# Side-chain swaps in a minibinder against a phage tail component protein

Target, phage tail component protein: MVKVYGMTIGKLHSFKDLGLVPTLKPHVNLPSPRFSYLEVPGRLGSFDLTESLAGEVLYEMREGSFEFIVADKGVWQKAYERLKRDVHGLKTTLVLDSESSFYYQGRVWVSDFKSDKNYEMITLNYRLNPYKHSVLDMETSGVYTLKNVQVKEGQEVRLIRDFDMTLIPEFTNKTLNTLSVDFKGKTYSLKQGVSRFPELRTRENNMTLTFQGTGTLDISYLRGWL

Starting binder: SMEKAVEILQELINDVSDEEIEELAESDDLDAINEYFKDSSDELEEVFEEVKGEFDSEEEASERIAEILLAIVQYKVFLLEEQ

The two are predicted to dock like this:
Amino acid sequence: MVKVYGMTIGKLHSFKDLGLVPTLKPHVNLPSPRFSYLEVPGRLGSFDLTESLAGEVLYEMREGSFEFIVADKGVWQKAYERLKRDVHGLKTTLVLDSESSFYYQGRVWVSDFKSDKNYEMITLNYRLNPYKHSVLDMETSGVYTLKNVQVKEGQEVRLIRDFDMTLIPEFTNKTLNTLSVDFKGKTYSLKQGVSRFPELRTRENNMTLTFQGTGTLDISYLRGWL
Amino acid sequence: SMEKAVEILQELINDVSDEEIEELAESDDLDAINEYFKDSSDELEEVFEEVKGEFDSEEEASERIAEILLAIVQYKVFLLEEQ
Repeated sequence: MVKVYGMTIGKLHSFKDLGLVPTLKPHVNLPSPRFSYLEVPGRLGSFDLTESLAGEVLYEMREGSFEFIVADKGVWQKAYERLKRDVHGLKTTLVLDSESSFYYQGRVWVSDFKSDKNYEMITLNYRLNPYKHSVLDMETSGVYTLKNVQVKEGQEVRLIRDFDMTLIPEFTNKTLNTLSVDFKGKTYSLKQGVSRFPELRTRENNMTLTFQGTGTLDISYLRGWL
Repeated sequence: SMEKAVEILQELINDVSDEEIEELAESDDLDAINEYFKDSSDELEEVFEEVKGEFDSEEEASERIAEILLAIVQYKVFLLEEQ
């Protein structure tokens, strides 16, 4: 099939299910970064505080719209009614055909129609989370899990960050005994069950964890791309 | 307007036989679309004039128009199969 440049919104495909063809190749806009500056009376310029509170740049929601024509005039009303019922303002996912390895999550809604004569156009608006996620992680809402990691005293495990979000692992200790993990000179206790530590995080390409004790655990973290 | 452009494209396709529609749709090929409609240059120029403000270049607009034509042709086959 020629590049119709469709998309899937929830479970509806824009072309196959609705007969819609985008007027332009669809693109989900980058999220705008939040910059923070402090003006100081009596000084030239301002202080850049963008990373001061979170230790990283934060982003706004992604906003924009898609404009479609209907491939046949006879399907406009049915497509419009399906969009109102199954999409309009609801929390949903969006996958672009041109970028089918990723999904966006947020809300999509239909604009009221602009023309009463032809009923040939539909506009969809979106407000989506700043990071997109791998479709491989869709069933877990973007969470990747390294399962059944076997560790012994002094064992190193290296987590690879090939995504854009900060890597923040959650540990699930499957062993009855308490384990511990060292990261950058700090030690964290891993009791049986789930543990999470806000300060145990990285934006580097790797996170090297050193474990104490012998056991089995899962390591989970959200992966997101810009 | 894009509405006028779509009307022109639909009329071009309405003049194509069902057999040729099926052949064009099956080809899935922009070059086949461009070749088939090469003699409809007046209509395609009118379409271009209606949509040119939406694109950064004539080449980009022409490519998209051909893509839209093929999509309409392929959807017409889908509708014929539902009969």

All structures and binding effects described here were computed, and only experiments could confirm them.

## 1. E67M+I72A

E67M+I72A scored far below the starting design, the first incumbent. Binder E67, in helix 5, had hydrogen-bonded to target Y5, while binder I72 only grazed target A71. The new complex could not be modelled reliably, and neither swap could be singled out.

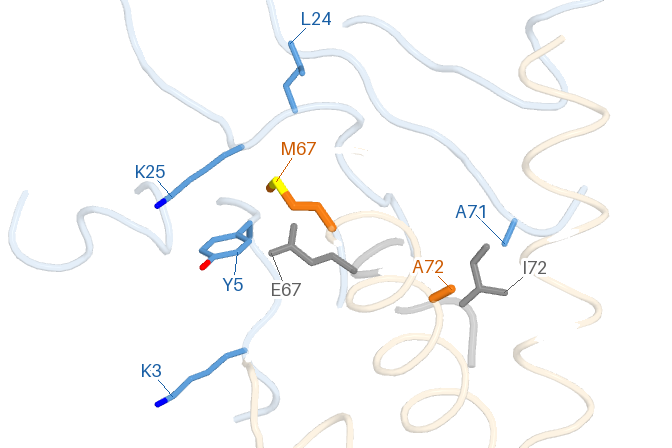
E67M+I72A near target Y5 and A71, with old side chains gray, new ones orange and target residues blue. Here and below, any dashes link polar atoms that lie close in one sampled model; the text counts only contacts that most of the models share.

## 2. E67L

E67L was a far poorer predicted binder, again with no dependable placement on the target. Leucine cannot accept the hydrogen bond from target Y5, and losing the carboxylate may also have been enough to undermine the previous design.

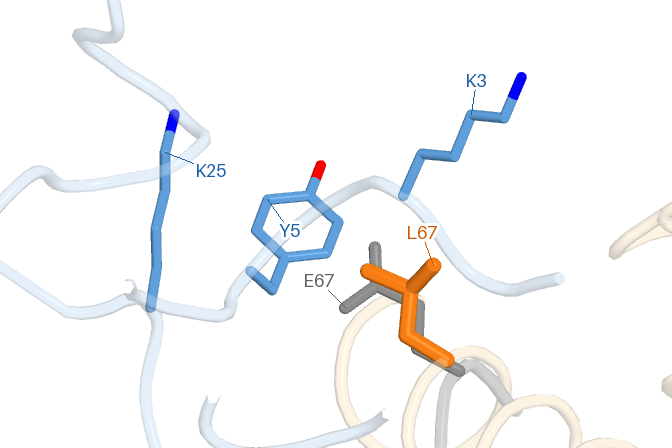
E67L with target K3, Y5 and K25.

## 3. E7R+Q10H

E7R+Q10H was predicted to improve binding greatly and became the incumbent. In helix 1, binder E7 had hydrogen-bonded to target N118 but lay close to the like-charged E120, which arginine merely brushed. Binder Q10 had skimmed target V70, A71 and D72, whereas histidine hydrogen-bonded to the V70 backbone and rested against A71. Relieved repulsion and a better anchor could both have contributed.

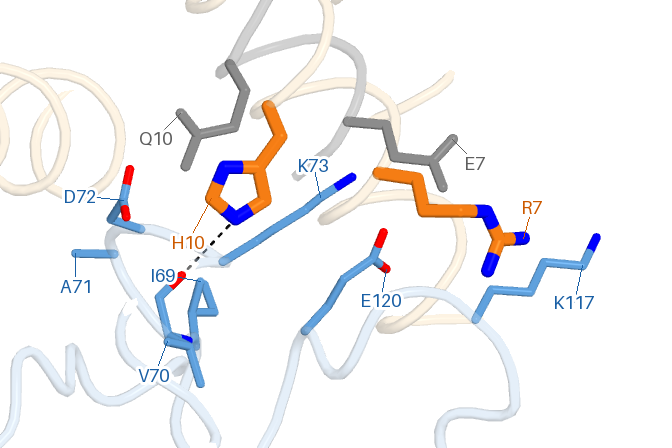
E7R+Q10H with target V70, A71, D72 and E120.

## 4. I68T+I72L

I68T+I72L scored far below the incumbent. Binder I68, in helix 5, had leaned on target I69, which the smaller, polar threonine hardly reached. At binder position 72, leucine kept isoleucine's contact with target A71. Lost hydrophobic packing at 68 was the likelier cause, though it was not tested alone.

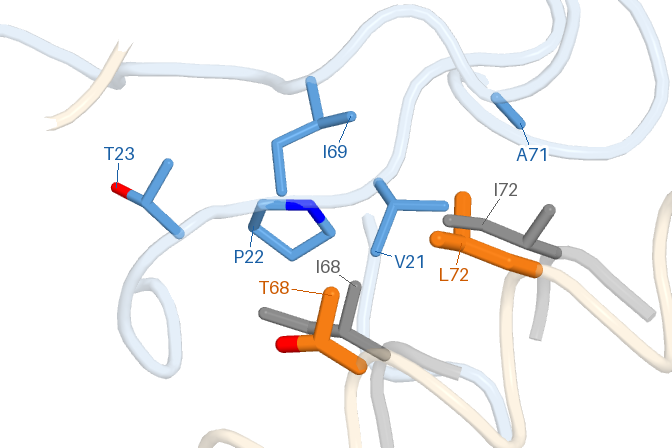
I68T+I72L with target V21, I69 and A71.

## 5. E3H+I68V

E3H+I68V was predicted to be strongly deleterious. Histidine kept binder E3's contact with target M121, adding one with K114 and a backbone hydrogen bond to Y119. Valine at binder position 68 met target V21 instead of I69, and binder R64 left target Y5. Shortening I68 may again have been costly, but so may removing the charge at position 3.

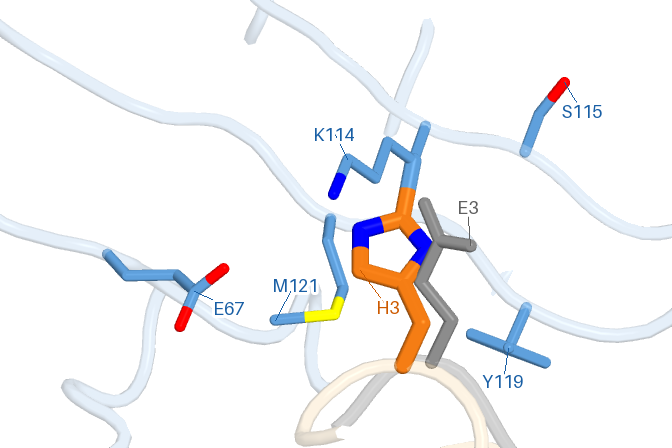
E3H with target K114, Y119 and M121.

## 6. E67Q

E67Q was predicted to impair binding. In the incumbent, binder E67 only grazed target Y5, and glutamine did likewise. Binder R64 lost its contact with Y5, while binder E3 and R7 gained salt bridges to target K114 and D116. The contacts did not explain the decline, but the failure of so similar a side chain suggested that the charge mattered.

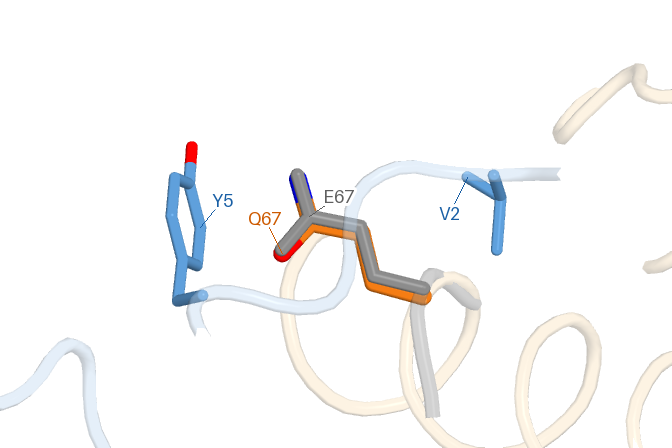
E67Q with target V2 and Y5.

## 7. E67L+Y75F

E67L+Y75F was a poorer predicted binder than the incumbent. The leucine settled against target V4, and phenylalanine kept binder Y75's contacts with target F15, G19, A71, D72 and V75. Elsewhere, binder H10 lost its hydrogen bond to the target V70 backbone. Given its earlier showing, E67L was the stronger suspect.

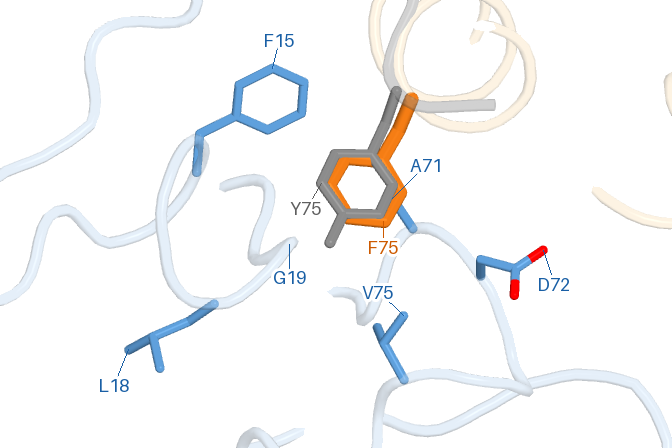
Y75F with target F15, G19, A71, D72 and V75.

## 8. D28V+Y75M

D28V+Y75M scored far below the incumbent and yielded no trustworthy complex. Binder D28, in a loop, had hydrogen-bonded to the backbone of target M1 and V2, which a valine side chain cannot do. Methionine replaced the flat ring of binder Y75 with a flexible chain. Either loss might have been responsible.

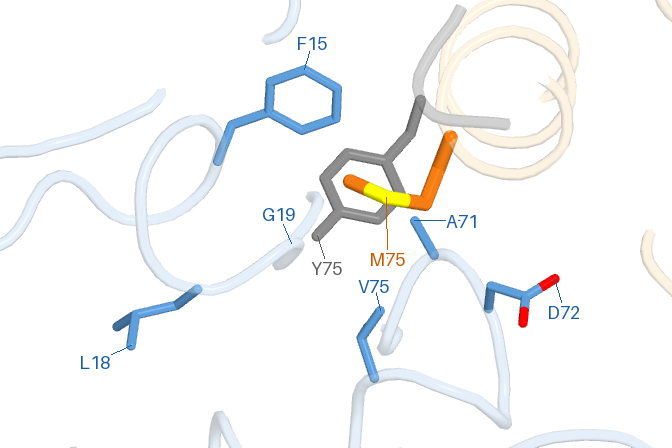
Y75M with target F15, G19, A71 and V75.

## 9. V6A+A71K

V6A+A71K was predicted to be deleterious. Alanine retained binder V6's contacts with target I69 and M121. Binder A71 had sat against target V21, and lysine extended to V4 and F15 as well. Placing a charge among those hydrophobic residues may have cost more than the extra contact returned.

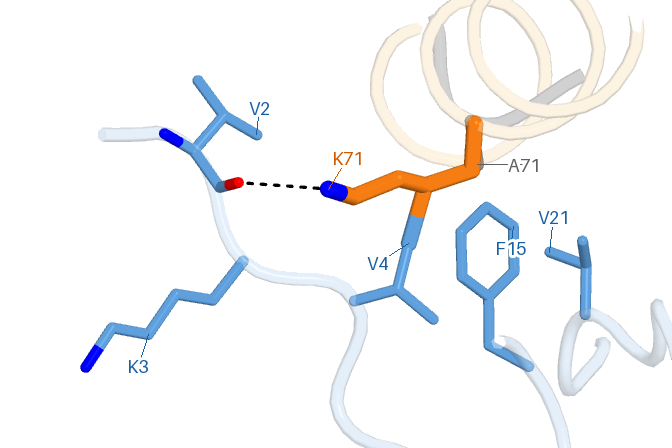
A71K with target V4, F15 and V21.

## 10. E54R

E54R scored above the incumbent and replaced it, carrying E7R+Q10H forward. Binder E54, in helix 4, had only brushed target L24, and in the starting model it lay near the like-charged target E67. Arginine formed a salt bridge with that glutamate, a plausible source of the gain. Binder E3 also shifted from target M121 to Y119 and paired with K114.

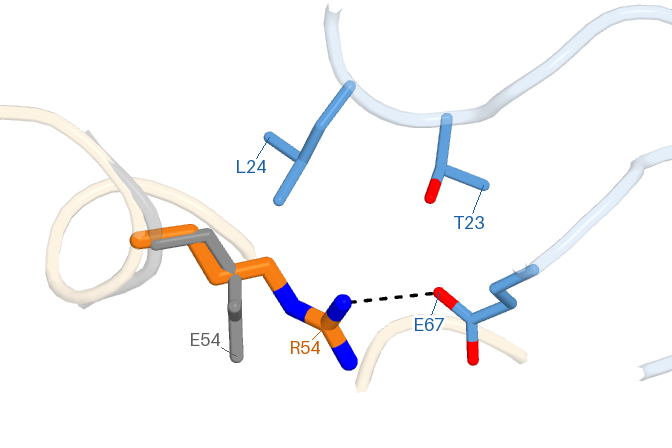
E54R with target T23, L24 and E67.

## 11. Y75F+F78E

Y75F+F78E was predicted to be neutral, so the incumbent stayed. Phenylalanine again preserved the contacts of binder Y75, suggesting that the hydroxyl was dispensable. Binder F78 had grazed target K16, and glutamate made similarly slight contact with F15. Binder R7 lost its salt bridge to target D116 without an evident net penalty.

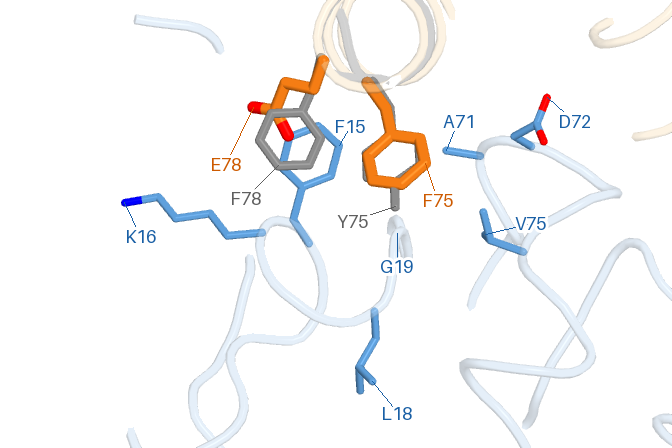
Y75F+F78E with target F15, K16, G19 and V75.

## 12. S27E+Y75F

S27E+Y75F scored about level with the incumbent and was not kept. Neither serine nor glutamate at binder position 27, in helix 2, made steady contact with the target. Phenylalanine occupied the same patch as tyrosine, further evidence that the ring was what counted.

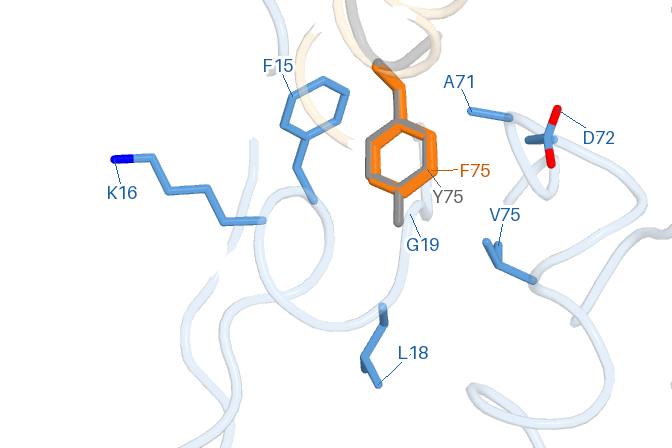
Y75F with target F15, G19, A71, D72 and V75.

## 13. E3S

E3S was predicted to impair binding. Binder E3 had lain against target Y119 and formed a salt bridge with K114, whereas the short, uncharged serine reached only N118. Binder V6 also lost target Y119 and M121, and binder R7 lost D116. The glutamate may therefore have helped seat helix 1.

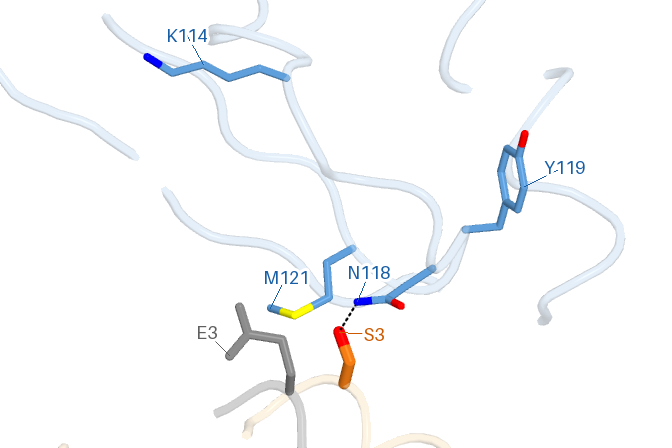
E3S with target K114, N118 and Y119.

## 14. M2H+Y75L

M2H+Y75L was a far poorer predicted binder, with no reliable docking arrangement. Binder M2 had nestled against target T23 and M121, where a rigid, more polar histidine might fit badly. Leucine kept position 75 hydrophobic but removed the ring. The effects could not be separated.

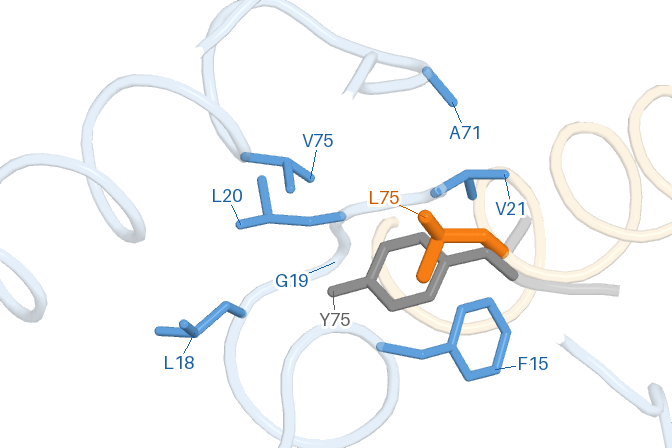
Y75L with target F15, G19, A71 and V75.

## 15. V6A

V6A was predicted to leave binding about unchanged, and the incumbent stood. Binder V6 had touched target I69, Y119 and M121, while alanine met I69 and E120. Binder E3 lost its salt bridge to target K114 as binder R7 gained one to E120, perhaps in compensation. This tolerance pointed to A71K as the liability in design 9, although the background differed.

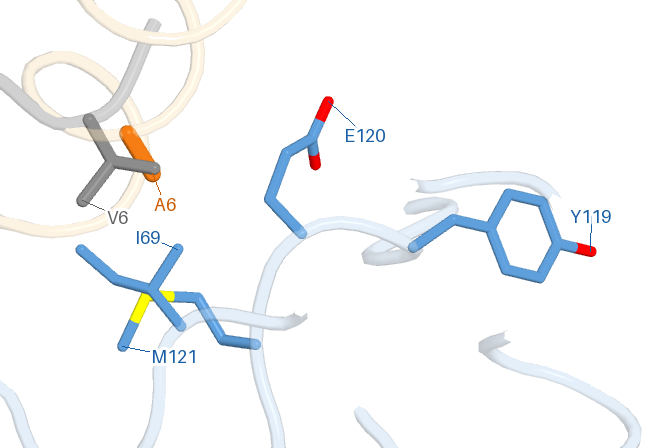
V6A with target I69, Y119, E120 and M121.

## 16. I68Y+Y75N

I68Y+Y75N scored far below the incumbent, and its position on the target was uncertain. Binder I68 had fitted against target V21, T23 and I69, where tyrosine may have been too bulky. The small, polar asparagine was probably a poor substitute for binder Y75 beside target F15 and V75. Neither swap was isolated.

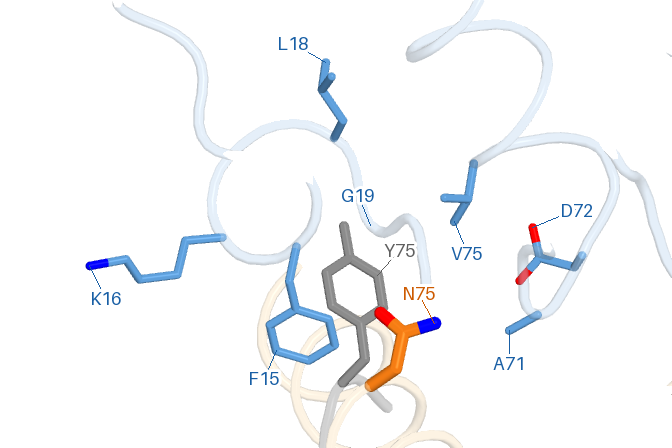
Y75N with target F15, G19, A71 and V75.

## 17. F55M

F55M was predicted to be deleterious. Both side chains at this binder loop position touched target L24, but methionine may have covered it less well than the ring. Binder E3 also lost target K114 and Y119, so the cause was not necessarily local.

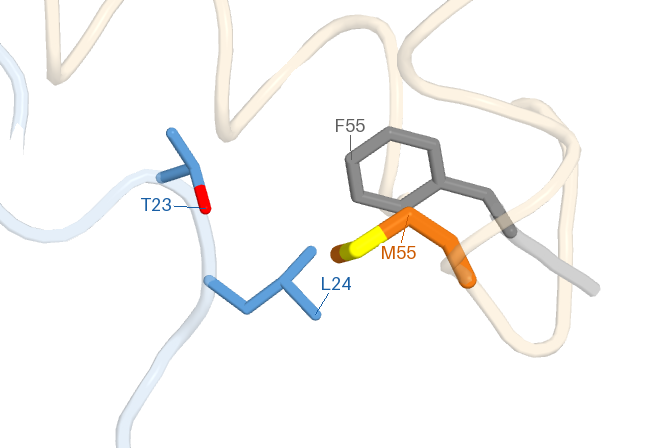
F55M with target T23 and L24.

## What the target wants from a binder

The best design was E7R+Q10H+E54R, which scored far above the start and had a confidently modelled interface.

Final binder: SMEKAVRILHELINDVSDEEIEELAESDDLDAINEYFKDSSDELEEVFEEVKGRFDSEEEASERIAEILLAIVQYKVFLLEEQ

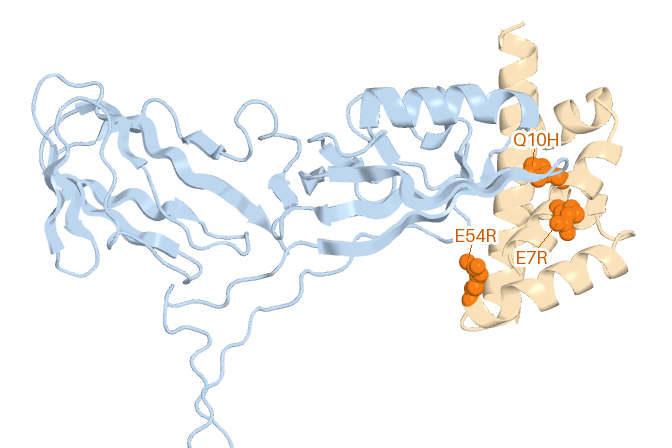
The final complex, with the target pale blue, the binder pale orange and side chains that differ from the start as orange spheres.

The predictions favored a hydrophobic centre on binder helix 5: isoleucine at 68 against target V21, T23 and I69, a small alanine at 71 against V21, and tyrosine or phenylalanine at 75 over F15 and V75. Every design that replaced I68 or removed the ring at 75 scored far lower, though always alongside another swap.

Around that centre, they favored complementary charges: binder R54 with target E67, R7 with D116, and E3 with K114. Histidine at 10, introduced together with R7, ended up against target A71 and Y119. Binder F55 and E67 were best left alone, and more tentatively so were M2 and the backbone-binding D28. Binder positions 6, 27 and 78 tolerated the swaps tried.

The models argued against acidic side chains facing target E67 or E120, neutralizing binder E3 or E67, and probably placing a charge beside target V21.